A proline in a strand of the target, with leucines nearby, is the landmark of this site on GDP-mannose pyrophosphatase from Gemmatimonadota. The binder is a 125-residue nanobody. Every structure here is computed, and every statement about binding is inferred from those models, not measured.

The target sequence: MIRHSGAAAVLPVLSGEDSPDPQILLVHQYRYATGGYIYEVPAGRPDSPGEDWEVCARRELEEETGLRAGRLRYLTAIYTTPGFTDERIHLFLATDLTPGATSRDTDEFMELEPMPISRALAMIRDGEISDAKTICTLLYVAVFVFGR

The starting nanobody: EVQLQASGGGFVQPGGSLRLSCAASGYISSKFAMGWFRQAPGKEREFVSAITGGSDGDTYYADSVKGRFTISRDNSKNTVYLQMNSLRAEDTATYYCAPGFISSSGEPIPLYSYWGQGTQVTVSS

Predicted starting complex, target first:
Amino acid sequence: MIRHSGAAAVLPVLSGEDSPDPQILLVHQYRYATGGYIYEVPAGRPDSPGEDWEVCARRELEEETGLRAGRLRYLTAIYTTPGFTDERIHLFLATDLTPGATSRDTDEFMELEPMPISRALAMIRDGEISDAKTICTLLYVAVFVFGR
Amino acid sequence: EVQLQASGGGFVQPGGSLRLSCAASGYISSKFAMGWFRQAPGKEREFVSAITGGSDGDTYYADSVKGRFTISRDNSKNTVYLQMNSLRAEDTATYYCAPGFISSSGEPIPLYSYWGQGTQVTVSS
């Protein structure tokens, strides 16, 4: 088994949390492992051992998207590949978003992709979203937070 | 704590032109869209125009202003402009700018915490 420090992943809700079809934000990012761009929720690993998962989630959200969450809700944690590693990803929902002070503006291989959640769900169904943490977060939120 | 300041409003006759500017007081990610909204007395705030962030900026316009207004962005100055031509009485409003996004559905999504002070545009004979 490979030891892993874990990660935090955050689904940002841009507007319409109480609407039939809330607007969410994904990143569209180049990954060598896939040989192309894939759709992901913002995510990253702790900067140091013992960094609180909420702190990690807020920092990664701001660094990747330039957004600060006014409200951050813990959802659940998932194992990625327990046959090989003990990596867990802690899933969060971020709302009441405002522009933050920092971002990775120099990353030319990442685009922000705002969309209604219904489109993201269709992209899962059609195979356009294939990242595990992203699928888990979107489906969890669609079912248990938005009641779809 | 970034604030956006809209300026360049004024009085103009129908058919005239004005150029609005929106400047940020500090850092705003180049990945955000920048948008113009307006509010006339007794009406709700409505979308006017936006320009997306990222490597290339796409432009978006409300139907009521398409062909008359042009949005542009100067990333070196962190400033967004709205060139308003062929102005009509119905364009009279307070104009605001905000950072945000344009959804893949076409919906504009402002980040409301940055509604700065607007600039008044009055089109009157």
């Amino acid at each position: 088994m490979i030891r892993h420090s874990g990660a935090a992943a955050v689904l940002p809700v841009l507007s319409g949390e109480d609407s039939p079809d809330p607007q969410i934000l994904l990143v569209h990012q180049y990954r060598y492992a896939t040989g192309g761009y894939i759709y992901e929720v913002p995510a990253g690993r702790p900067d140091s051992p013992g960094e609180d998962w909420e702190v990690c989630a807020r920092r990664e959200l701001e660094e990747e998207t330039g957004l600060r969450a006014g409200r951050l809700r813990y959802l659940t944690a998932i194992y990625t590949t327990p046959g090989f590693t003990d990596e867990r990803i802690h899933l969060f929902l971020a709302t009441d978003l405002t522009p933050g002070a920092t971002s990775r503006d120099t990353d030319e291989f990442m685009e922000l992709e705002p969309m209604p959640i219904s489109r993201a769900l269709a992209m899962i169904r059609d195979g356009e979203i294939s990242d595990a943490k992203t699928i888990c977060t979107l489906l969890y939120v669609a079912v248990f937070v938005f009641g779809r | 704590e970034v604030q956006l300041q809209a300026s360049g409003g004024g009085f103009v006759q129908p058919g005239g032109s004005l150029r609005l500017s929106c400047a940020a007081s500090g850092y705003i990610s180049s990945k955000f869209a920048m948008g113009w909204f307006r509010q006339a007395p007794g009406k709700e705030r409505e979308f006017v125009s936006a320009i997306t962030g990222g490597s290339d900026g796409d432009t978006y316009y409300a139907d009521s202003v398409k062909g008359r207004f042009t949005i542009s962005r100067d990333n070196s100055k962190n400033t967004v402009y709205l060139q308003m031509n062929s102005l009509r009485a119905e364009d009279t409003a307070t104009y605001y700018c905000a950072p945000g996004f344009i959804s893949s559905s076409g919906e504009p999504i402002p980040l409301y915490s940055y509604w700065g002070q607007g600039t008044q545009v009055t089109v009157s004979s």

Numbering runs sequentially along each chain, without antibody-specific conventions. At the outset, the binder's F32 in CDR1 and its P99, L111 and Y114 in CDR3 gather around the target's P99. The binder's F101 lies against a neighbouring group of leucines. Each candidate is built from, and compared with, the best so far: the working design.

## Positions 103 and 111

What happens with S103H and L111Y in CDR3? Predicted affinity falls sharply. The binder's S103 only grazes target P114, whereas its L111 rests on target L67, L97 and P99. Tyrosine may be too bulky there, but the candidate has no reliable pose to show which mutation matters.

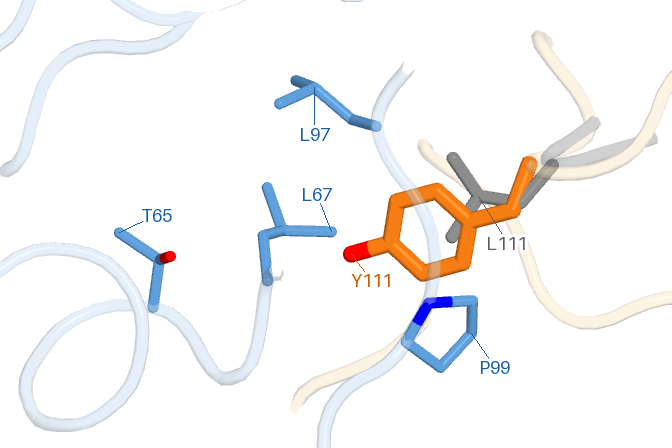
L111Y laid onto the earlier pose near target L67, L97 and P99, with the old side chain gray, the new one orange and target residues blue. Each close-up shows one of several predicted models, with close polar atoms joined by dashes; the discussion ignores those that don't recur across predictions.

## Positions 101 and 111

How do F101Q and L111F fare? They are predicted to impair binding severely. The binder's F101 ordinarily covers target L14, L25, L67, L112 and P114, a greasy surface that probably suits a polar amide poorly. With position 111 also changed and no dependable pose, that remains an inference.

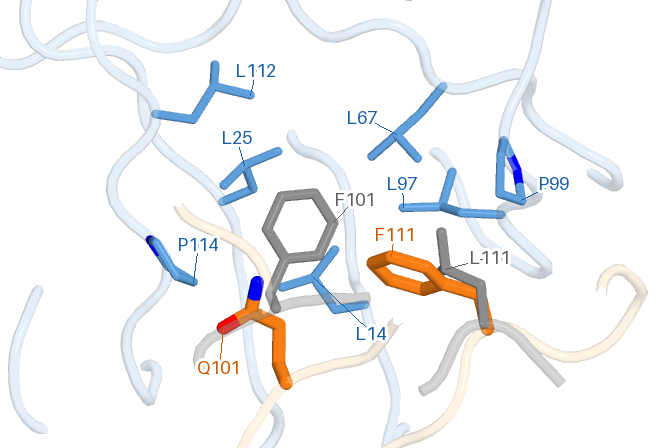
F101Q and L111F among target L14, L25, L67, L97, P99, L112 and P114.

## Positions 32 and 114

And F32S with Y114R? Predicted affinity drops steeply. Both original rings lean on target P99, and the binder's F32 also meets target G66 and L67. Aromatic faces pack well against proline, so losing both may explain why no convincing complex emerges.

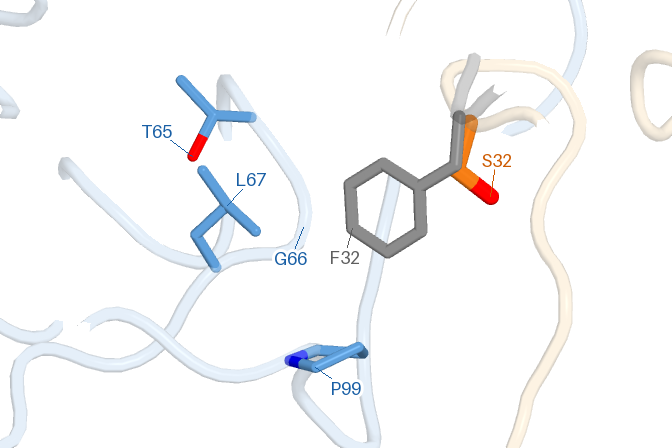
F32S beside target T65, G66, L67 and P99.

## Three positions in CDR2

What do G53L, D56S and D58T do? Together they are predicted to impair binding. None of these positions holds a steady contact before or after, yet the pose shifts: binder K31 leaves target L112, and the two chains' P99 residues separate. The effect seems indirect, perhaps through loop shape.

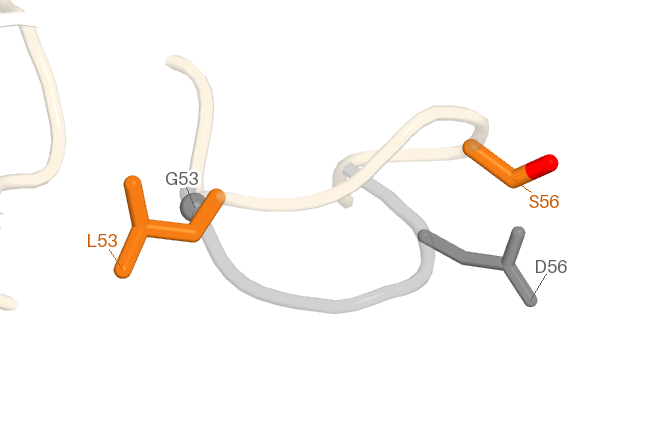
G53L and D56S, with the old binder laid onto the new pose and no target residue close enough to draw.

## Positions 27 and 107

Where do Y27I in CDR1 and E107D in CDR3 lead? Predicted affinity stays about level, and the working design stands. The binder's Y27 gives up a hydrogen bond to target D105, with isoleucine merely brushing target G100. Binder position 107 loses its faint touch on target Q23. Neither original contact appears essential.

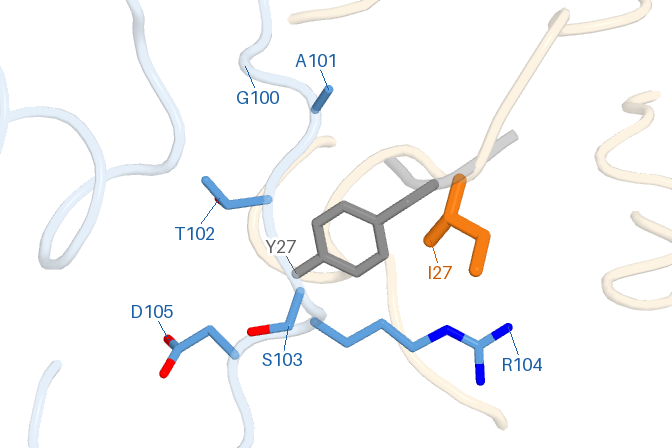
Y27I near the target stretch from G100 to D105.

## Positions 32 and 104

What about F32Y with S104L? A large fall in affinity is predicted. The binder's Y32 keeps its packing on target L67 and P99 and hydrogen-bonds to the backbone of target T65 and G66. Binder L104 settles on target E113, where serine only grazed target P114, and binder S30 gains a backbone hydrogen bond to target D105. Although the two P99 residues part, these contacts do not readily explain so large a loss.

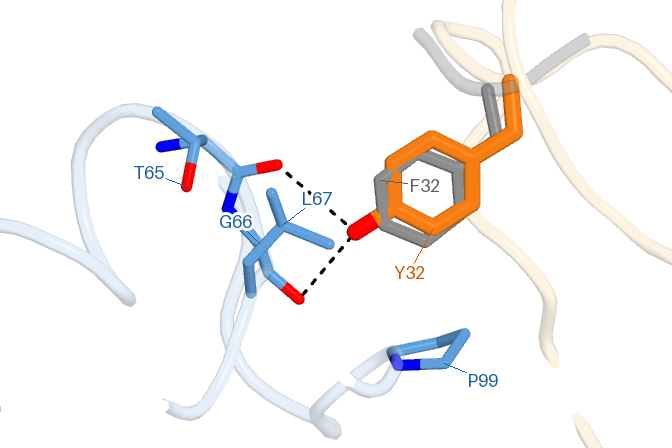
F32Y beside target T65, G66, L67 and P99.

## Positions 102 and 103

How does the model treat I102D and S103V? Predicted binding is far weaker, with no trustworthy pose. Both original residues barely reach target P114, so lost contacts explain little. A charge next to the binder's F101, or a reshaped CDR3, could be responsible.

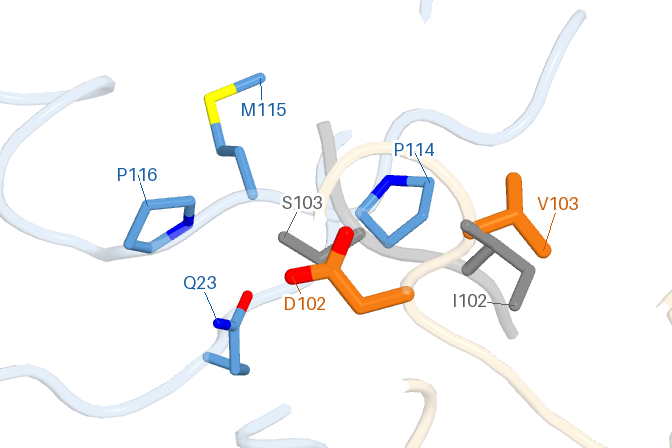
I102D and S103V laid onto the earlier pose near target Q23, P114, M115 and P116.

## Positions 102 and 112

What comes of I102V and Y112D? Predicted affinity rises, and this candidate becomes the working design. The binder's V102 remains marginal, just reaching target L112 and P114. Its Y112 had no steady contact, but D112 pairs backbone to backbone with target L14, packs on S15 and hydrogen-bonds to the backbone of G16. A short, polar side chain plausibly lets CDR3 approach this target loop, though the two mutations are not tested apart.

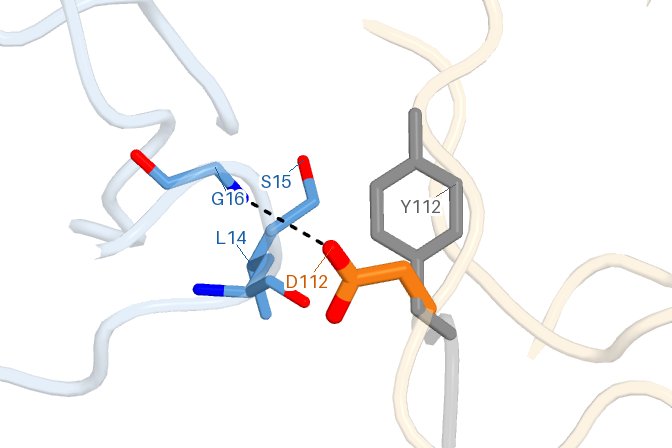
Y112D beside target L14, S15 and G16, with the old binder laid onto the new pose.

## Positions 102 and 111

What follows from V102F and L111R? They are predicted to impair binding greatly. In the working design, binder L111 sits against target L14, L67, T98 and P99, largely nonpolar surroundings for an arginine. Phenylalanine also adds bulk at a marginal position, and without a credible pose the two effects cannot be separated.

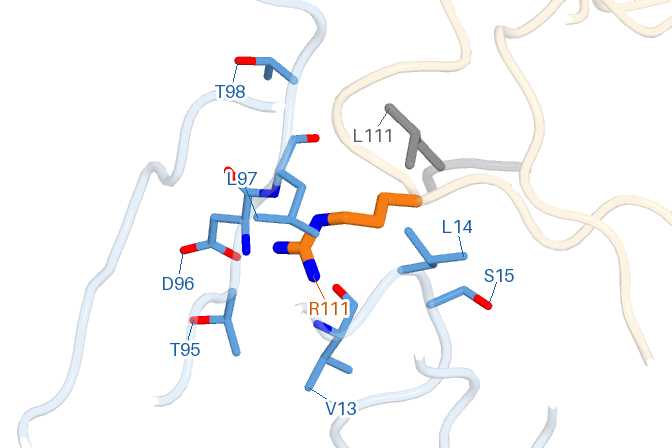
L111R laid onto the earlier pose near target L14, S15, D96, L97 and T98.

## Positions 29, 111 and 112

How do S29D, L111S and D112E turn out? Predicted affinity plunges, and the pose is undetermined. The mutations alter the binder's hydrogen-bond partner for target S103, strip away a packing leucine and lengthen the acid beside target G16. Any of these could contribute.

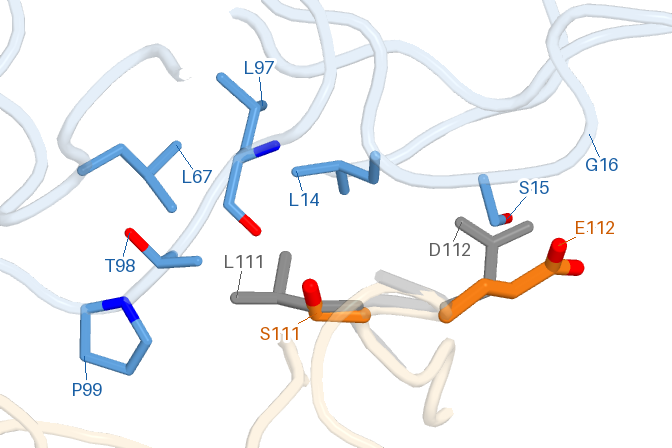
L111S and D112E laid onto the earlier pose near target L14, S15, G16, L67 and P99.

## Positions 101, 111 and 113

What is the effect of F101S, L111T and S113N? Binding is predicted to suffer heavily, with no reliable placement. The binder's S113 normally touches target D96 and hydrogen-bonds to the backbone of target L97. The likelier cost comes from the other two mutations, which put small polar groups where hydrophobic side chains covered the target's leucines.

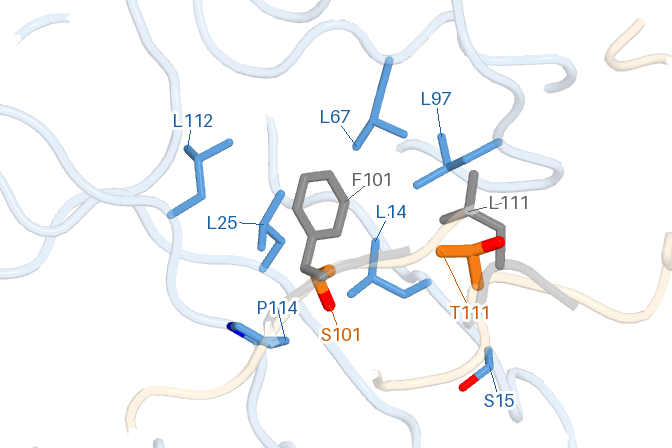
F101S and L111T laid onto the earlier pose near target L14, L25, L67, L112 and P114.

## Positions 29, 31 and 111

And S29L, K31V and L111W together? Predicted affinity falls a long way, leaving no clear pose. Leucine cannot make serine's side-chain hydrogen bond to target S103, and valine lacks lysine's reach along target E64, T65 and L112. Tryptophan may also overfill the space beside target P99.

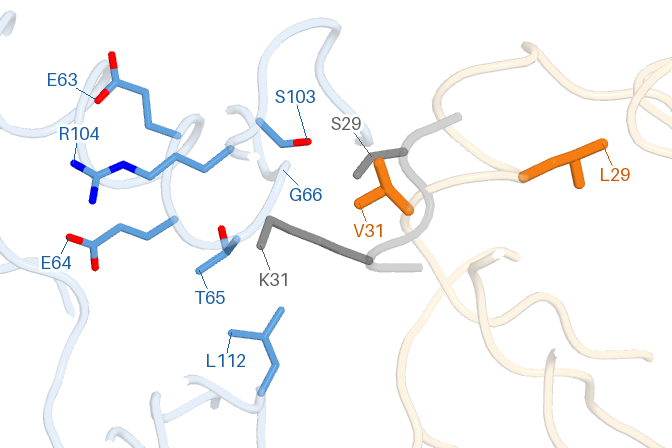
K31V and S29L laid onto the earlier pose near target E64, T65, S103 and L112.

## Positions 54 and 109

What do G54K in CDR2 and I109V in CDR3 bring? They are predicted to improve binding, and both join the working design. The binder's V109 meets target L14, Q23 and P114 just as isoleucine did, while position 54 still has no steady partner. Elsewhere, binder K31 gains target D105 and binder L111 loses target L14. Lysine near an acid may help, but the contacts give no firm explanation.

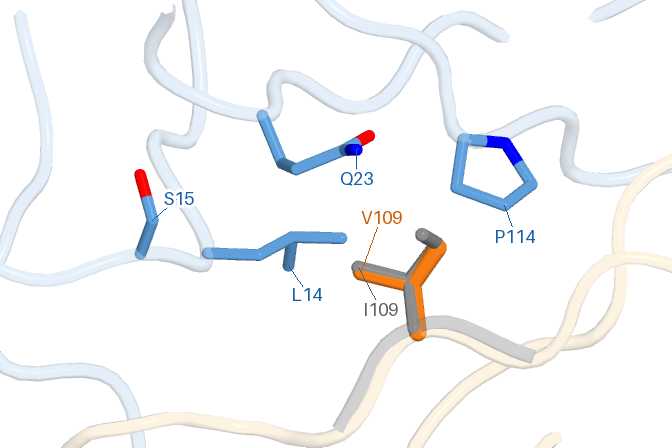
I109V beside target L14, S15, Q23 and P114.

## Positions 28 and 32

How does CDR1 respond to I28V and F32A? Predicted affinity falls drastically, and no pose is convincing. The binder's I28 has no steady contact, so suspicion rests on losing the ring that covers target G66, L67 and P99, though neither mutation is tried alone.

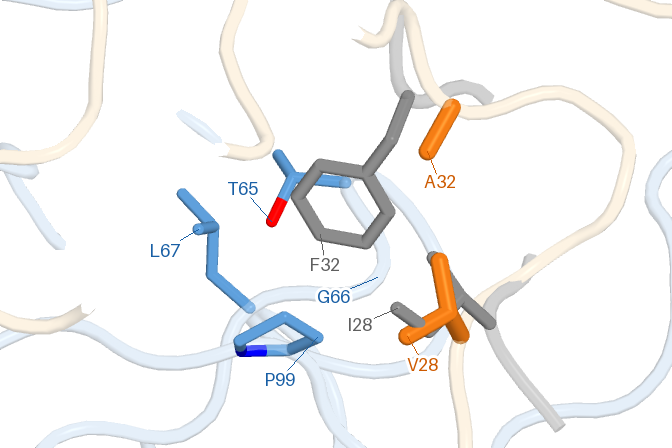
F32A and I28V laid onto the earlier pose near target T65, G66, L67 and P99.

## Positions 55, 108 and 114

What results from S55P, P108V and Y114F? Predicted affinity rises, so all three are carried forward. The binder's F114 packs on target T98 and P99 as tyrosine did, suggesting that the hydroxyl is dispensable. Binder positions 55 and 108 lack steady contacts both before and after. Adding and removing prolines may adjust the loops, but the contacts leave the gain unexplained.

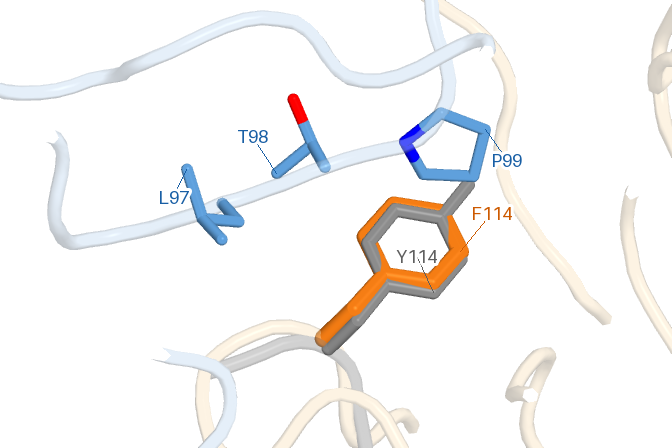
Y114F beside target L97, T98 and P99.

## Positions 101 and 102

Where do F101L and V102L take the design? They are predicted to impair binding. The binder's L101 keeps target L14, L25 and P114 but loses target L67 and L112, while its L102 stays marginal. Binder K31 also leaves target E64, and binder I28 picks up target P99. Leucine seems too small to span the surface that phenylalanine covers.

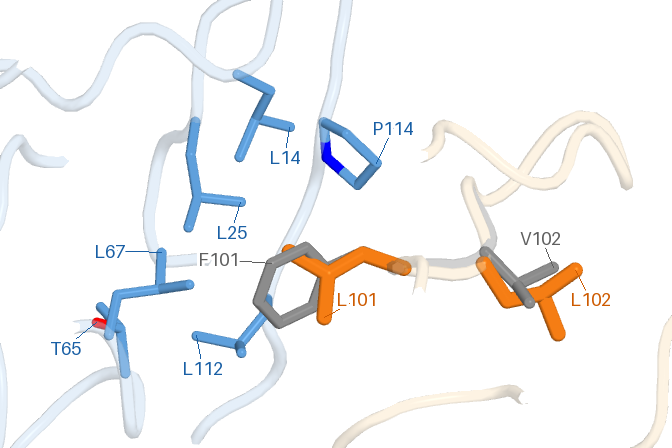
F101L and V102L near target L14, L25, L67, L112 and P114.

## What the target asks of a binder

The best design carries G54K, S55P, I102V, P108V, I109V, Y112D and Y114F. It is predicted to bind far better than the starting nanobody, and its interface is modelled with confidence.

Its sequence: EVQLQASGGGFVQPGGSLRLSCAASGYISSKFAMGWFRQAPGKEREFVSAITGKPDGDTYYADSVKGRFTISRDNSKNTVYLQMNSLRAEDTATYYCAPGFVSSSGEVVPLDSFWGQGTQVTVSS

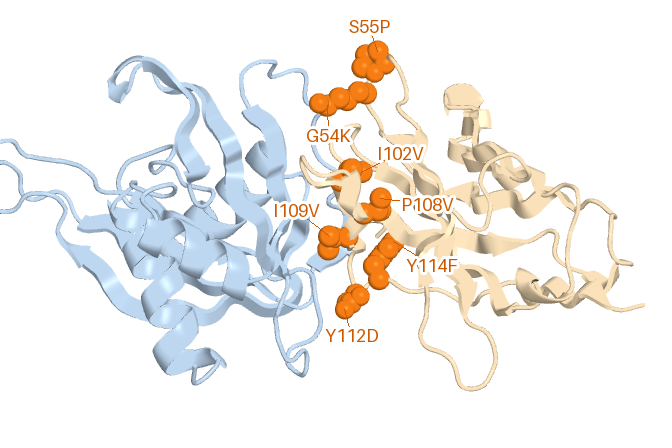
The whole final complex, with the target pale blue, the binder pale orange and side chains that differ from the start as orange spheres.

The predictions favor a hydrophobic centre: binder F101 across target L14, L25, L67, L112 and P114, with V109 alongside, and binder F32, P99, L111 and F114 around target P99. At the rim they favor polar partners. The binder's D112 hydrogen-bonds to the backbone of target L14 and G16, its K31 to the backbone of target E64, and its S104 to target E113.

The predictions disfavor replacing the binder's F32, F101 or L111. Every candidate that does so fares worse, whether the substitute is polar, smaller or larger, although each carries other mutations too. They also counsel against trusting extra hydrogen bonds alone, or assuming that loop residues away from the target can be changed freely.